Designing a minibinder against Sphingomonas MraZ

This site on the Sphingomonas protein MraZ poses a mixed chemical problem. A helical surface exposes nonpolar side chains among lysines and a glutamate, while the neighboring loops carry several aspartates. A binder has to cover the greasy surface and accommodate the charges around it. Every structure here is modelled, and every statement about binding comes from a computed assessment of the interface, not a measurement.

Target sequence: MADRVDYQGKGLGLVDPSKGRVAIPNTLRANLAQNAPREDGKDGGTVIVAPHPTYRCLIAYDPGFVPLWKAKLETINVAQMAASGRNDWNILDRAGGAEPLPFDGSGRFILPAFERKYARIDDAAYFHGSFDWMMIWSPRVLMETAEVDAFIKEACAFACEEKGIVL

Starting binder, 78 residues: GRRRLSPEQLEQARPLFTENAAEVMEASPGLSREALMRFYLRTFGELMDDNNLTPAEVKYLAGVLDEAEEIVERRNRQ

Co-folded model of the target and the binder:
Amino acid sequence: MADRVDYQGKGLGLVDPSKGRVAIPNTLRANLAQNAPREDGKDGGTVIVAPHPTYRCLIAYDPGFVPLWKAKLETINVAQMAASGRNDWNILDRAGGAEPLPFDGSGRFILPAFERKYARIDDAAYFHGSFDWMMIWSPRVLMETAEVDAFIKEACAFACEEKGIVL
Amino acid sequence: GRRRLSPEQLEQARPLFTENAAEVMEASPGLSREALMRFYLRTFGELMDDNNLTPAEVKYLAGVLDEAEEIVERRNRQ
């Protein structure tokens, strides 16, 4: 049972307006801790944040996923070349902008200013597991994204109501 | 979007998929064969916009992983 666990779970993190500090919801933090190599003497760890390949949101994952993420992107490139004779050079270039970020023993990390601007995250970030990674959404962008399933939108809206976040 | 690769396209791409898998095995030596197979099944399902790969596609991926293991074993013997 030393294999990876899927990222499953959801929750809303309130974002500190001054620094962008936000906590990873407990269930997802537990998945992250299981997948990441532990460093001696540390309570926290490293979470990697990158742009989602399709949506205007972010993904987050453990450092141990990096070889798998690279392999997934290369698989997509190979398949696109085989199917159409075309390659999108931006696939790997974009992913290379991923940010390794420290989180503390309570799961808090600083979401950097650019990533918040890109994802339009302001006062809250909605975390939702997606097996290989977790997604991090602006709740408002999530509601505007037509392709996202109603369960996910409704879970986010419920969490926002509970925490006093106005959509 | 996305579309299913033909058997000819899969065969043409096989050396590249095999090398990618070998690189994952070398970078993540604690990852079981079962976990790696699940990862590739999920990845190909997403790529082909179809959660149901055909038995031939599943067999193809298993063969890719077998060949990648042979590559890694050969590299380790040197």

Each variant is built on and compared with the best design so far, called the parent. Substitutions are always in the binder.

1. A13→L + E23→Y changes helix 1, where A13 grazes target V78 and A82, and E23 lies near the like-charged target E74. The variant is predicted to bind better and becomes the parent. L13 rests against target V78 and A82, and Y23 against target P67 and K70. Added nonpolar contact and relief of repulsion may both contribute.

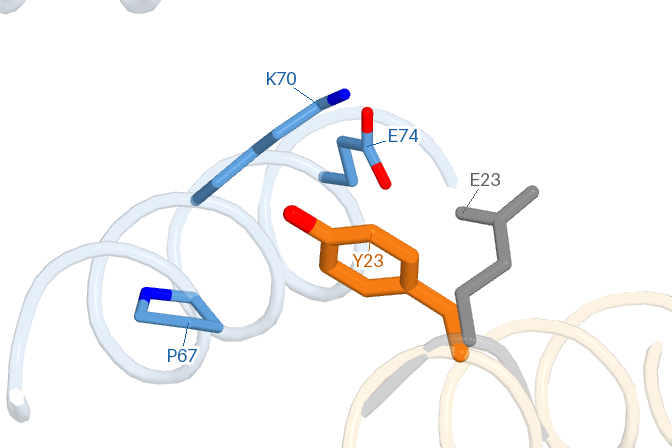
E23→Y beside target P67, K70 and E74, with the old side chain gray, the new one orange and target residues blue. Dashes in these pictures mark polar contacts in a single prediction; the text follows the consensus of the predictions, so the two can differ.

2. A35→S + L47→I alters helix 2, where A35 has no steady partner and L47 contacts target A79. Predicted affinity is higher, and both substitutions are kept. S35 hydrogen-bonds to target D3, while the β-branched I47 reaches target T75 and I76 as well as A79. Either could account for the gain.

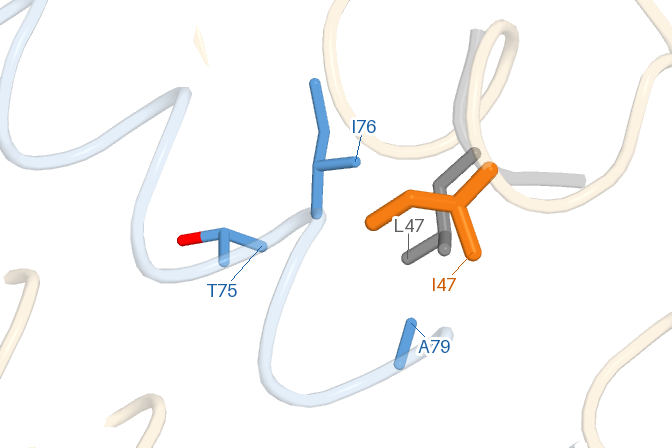
L47→I with target T75, I76 and A79.

3. R2→P + F17→Y + Y23→E + S28→N spans helix 1 and its flanking loops. R2 has no lasting contact, F17 meets target T75 and V78, Y23 covers target P67 and K70, and S28 skims target G64, P67 and L68. Predicted affinity is far lower, so the parent stays. Y17 adds a hydrogen bond to the target T75 backbone, P2 and N28 make only glancing contact, and E23 again lies near target E74. Renewed repulsion and lost tyrosine packing are plausible causes, though neither is isolated.

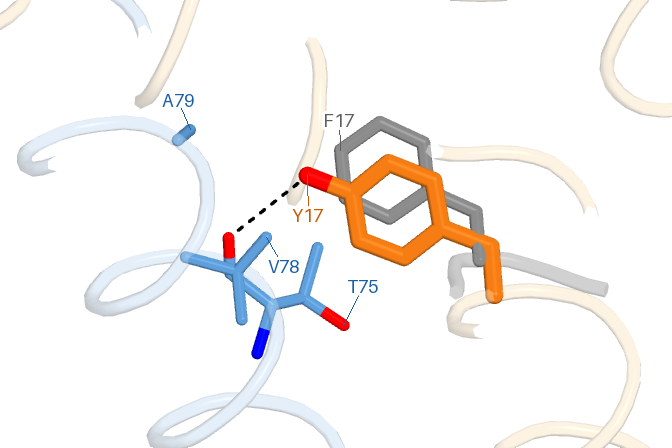
F17→Y with target T75, V78 and A79.

4. L16→A + F17→V + S28→M + N52→P shrinks two helix 1 residues and changes two loop residues. L16 touches target V78, F17 touches target T75 and V78, S28 skims the patch around target P67, and N52 has no steady contact. Predicted affinity is essentially unchanged, and nothing is kept. M28 settles onto target P67 and L68, while A16 and V17 scarcely reach the target. Gains and losses may cancel.

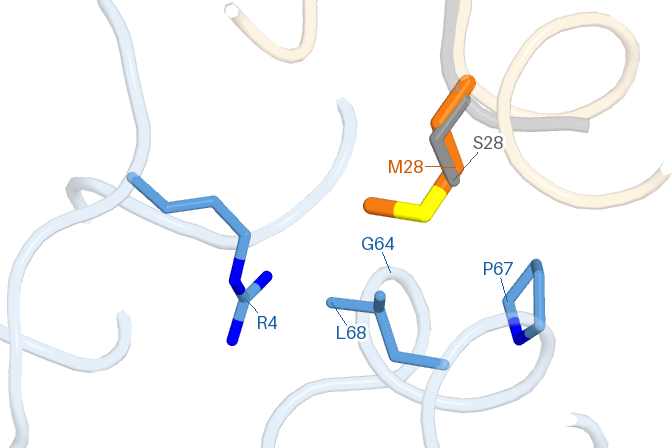
S28→M with target R4, G64, P67 and L68.

5. L16→A + F17→V alone trims the side chains lying against target V78 and T75. This pair is predicted to boost binding and is carried forward. A16 still meets target V78, V17 only brushes target T75, and binder L13 gains target A79, while binder N20 loses its hydrogen bonds. These contacts do not readily explain the gain. The comparison suggests that S28→M + N52→P together offset it in variant 4.

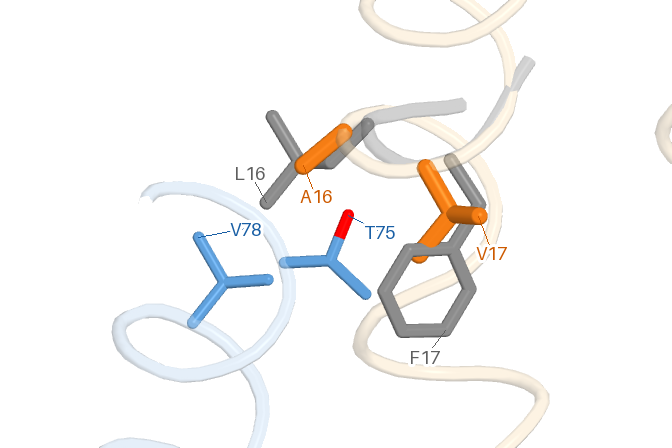
L16→A + F17→V with target T75 and V78.

6. Y23→F + S32→N removes the hydroxyl from the ring on target P67 and K70, and replaces a loop serine that hydrogen-bonds to target D3 through both backbone and side chain. The variant is predicted to bind worse and is dropped. F23 keeps the same partners, but N32 touches target D3 without hydrogen bonding, making it the likelier cause.

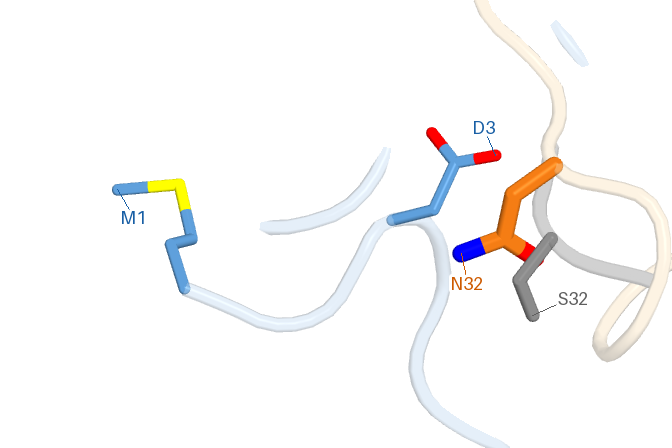
S32→N with target M1 and D3.

7. L5→K + N20→D adds charge at two lightly engaged positions: L5, in the opening loop near target A79 and A83, and N20, in helix 1 near target A71, E74 and T75. The pair is predicted to diminish binding greatly, and the parent stands. K5 grazes target A79, D20 presses against target A71 and E74, and binder Q9 and T43 lose hydrogen bonds. Placing a carboxylate beside target E74 probably contributes.

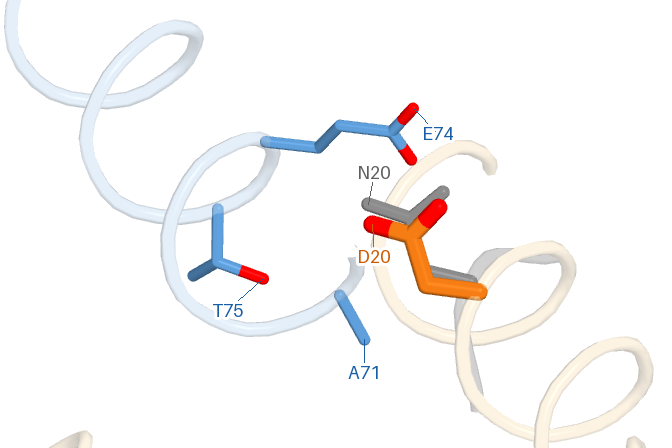
N20→D with target A71, E74 and T75.

8. N20→R + S35→Y replaces the asparagine near target E74 and the serine bonded to target D3. Predicted affinity is about the same, and neither is retained. R20 forms a salt bridge with target E74, and Y35 lies against target D3, R4 and L68. However, binder F39 loses target F65, and binder R42 loses target D6 and F131, which may offset the new contacts.

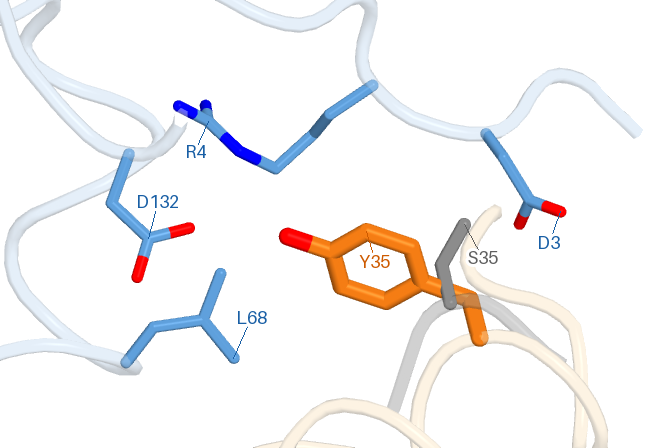
S35→Y with target D3, R4, L68 and D132.

9. R3→L + L5→Y + A27→V + F39→H touches several regions. R3 and L5 contact the target only lightly, A27 in helix 1 meets target P67, and F39 in helix 2 sits among target F65, L68, K72 and D132. The variant is predicted to bind far worse and is discarded. L3 has no steady partner, Y5 bonds to the target A79 backbone, and V27 keeps target P67. H39 bonds to the target L68 backbone but loses target F65 and D132. A smaller, more polar ring probably suits this patch poorly, although the other substitutions may share the blame.

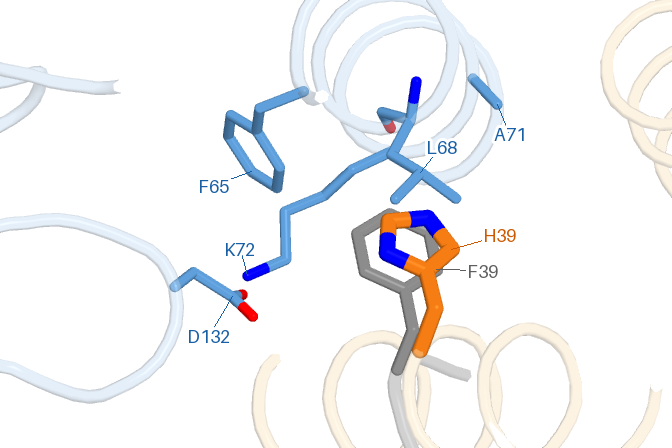
F39→H with target F65, L68, A71, K72 and D132.

10. L5→N + E46→R replaces the leucine grazing target A79 and A83, and a helix 2 glutamate that forms a salt bridge with target K72 close to target D132. Predicted affinity is lower, leaving the parent in place. N5 hydrogen-bonds to the target A79 backbone, while R46 puts positive charge beside target K72, probably turning attraction into repulsion.

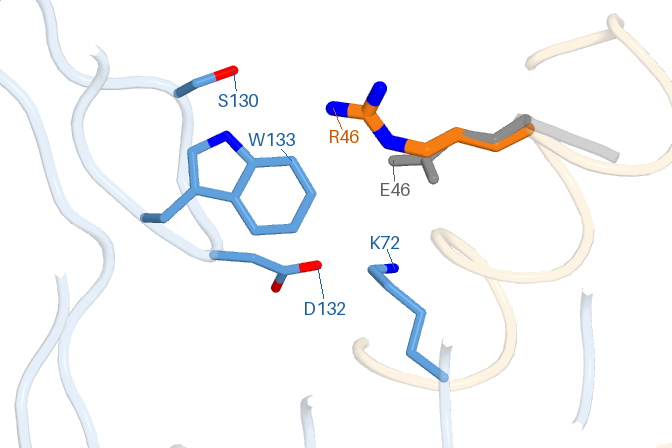
E46→R with target K72, S130, D132 and W133.

11. Q12→M + F44→H changes a helix 1 residue brushing target A82 and a helix 2 ring resting on target T75. The pair is predicted to diminish binding and is set aside. M12 has no steady contact, and H44 hardly reaches target T75. Lost nonpolar packing may outweigh the hydrogen bonds that binder N20 gains.

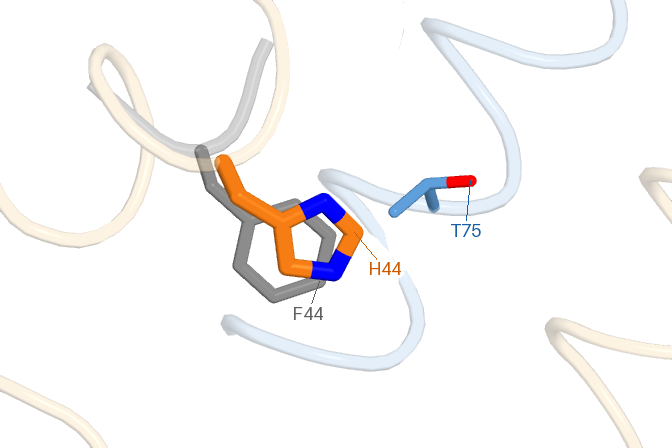
F44→H with target T75.

12. Q12→I + L13→I + N20→A + S35→A alters both interface helices. Q12 and N20 touch the target lightly, L13 covers target V78, A79 and A82, and S35 bonds to target D3. Predicted binding is comparable, so the parent remains. I12 and I13 both lose target A82, A20 meets target A71, and A35 touches target D3 without a hydrogen bond. That bond seems dispensable here, though closer packing by binder L5 may compensate.

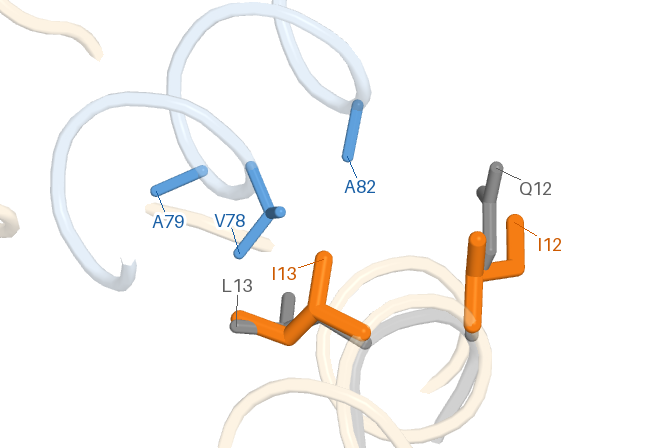
Q12→I + L13→I with target V78, A79 and A82.

13. N20→A + S28→M + E46→Q + V64→I replaces N20, loosely against target A71, E74 and T75; S28, skimming target G64 and P67; E46, paired with target K72; and V64, a helix 3 residue without steady target contact. Predicted affinity is higher, and all four are kept. A20 rests on target A71, M28 covers target P67 and L68, and I64 stays out of the interface. Neutral Q46 hydrogen-bonds to target K72 without placing a negative charge near target D132. Better packing and less repulsion are plausible reasons, but no single substitution can be credited.

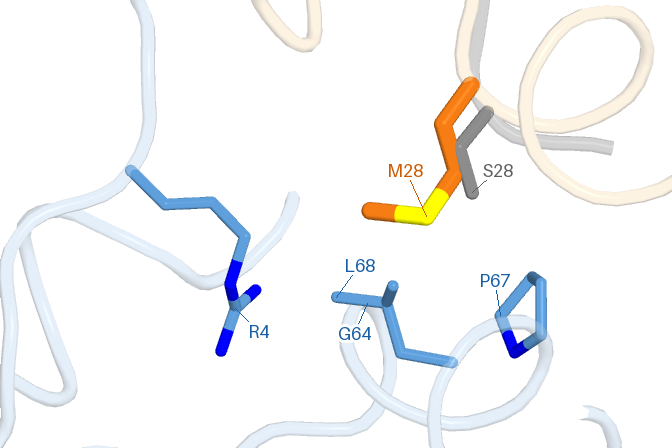
S28→M with target R4, G64, P67 and L68.

14. S32→Q + F44→W enlarges the serine bonded to target D3 and the ring on target T75. This variant is predicted to bind worse and is not adopted. W44 keeps its partner, but Q32 touches target D3 without hydrogen bonds, and binder L31 loses target L68. The parallel with variant 6 suggests that this loop needs serine's compact geometry.

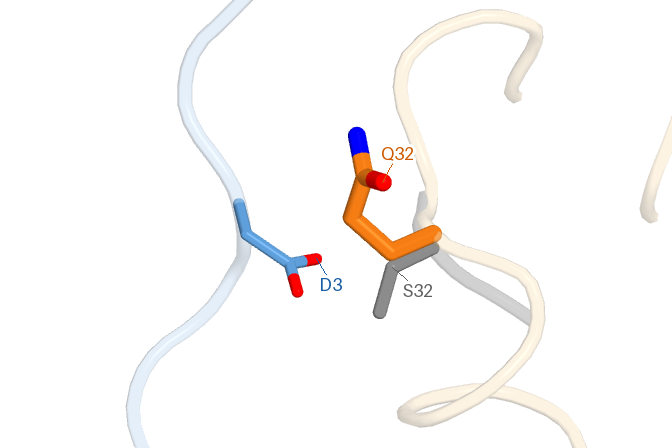
S32→Q with target D3.

15. S35→L + F39→Q replaces the helix 2 serine bonded to target D3 and the ring among target F65, L68, K72 and D132. Predicted affinity is much lower, and the parent is retained. L35 leans on target D3, while Q39 hydrogen-bonds to target D132 but gives up the ring's packing. As in variant 9, a polar residue at position 39 is the likely, though unisolated, cause.

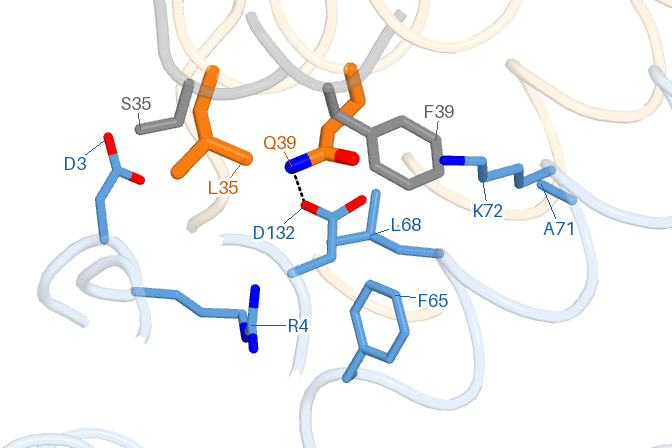
S35→L + F39→Q with target D3, R4, F65, L68, K72 and D132.

The best design is variant 13, which is predicted to bind far better than the start. It carries A13→L + L16→A + F17→V + N20→A + E23→Y + S28→M + A35→S + E46→Q + L47→I + V64→I.

Final sequence: GRRRLSPEQLEQLRPAVTEAAAYVMEAMPGLSRESLMRFYLRTFGQIMDDNNLTPAEVKYLAGILDEAEEIVERRNRQ

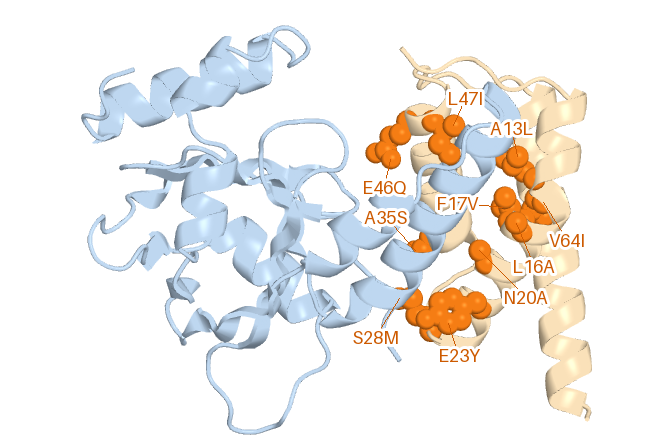
The final complex, with the target pale blue, the binder pale orange and side chains that differ from the start as orange spheres.

For this target, the predictions favor nonpolar coverage of the helical surface, with polar partners for the acidic loops. Binder F39 lies over target F65, L68 and K72; binder Y23 and M28 cover the patch at target P67; and binder L13, F44 and I47 cover the stretch from target T75 to A79. Small side chains suffice at binder positions 16, 17 and 20. Binder S32 and the more replaceable S35 hydrogen-bond to target D3, binder R42 pairs with target D6 and D132, and neutral binder Q46 engages target K72.

Because substitutions come in groups, these preferences are inferences. The predictions disfavor designs with acids at binder positions 20 or 23 near target E74, a positive charge at 46, amides in place of S32, or polar replacements for F39 and F44, even when the new residue gains a hydrogen bond.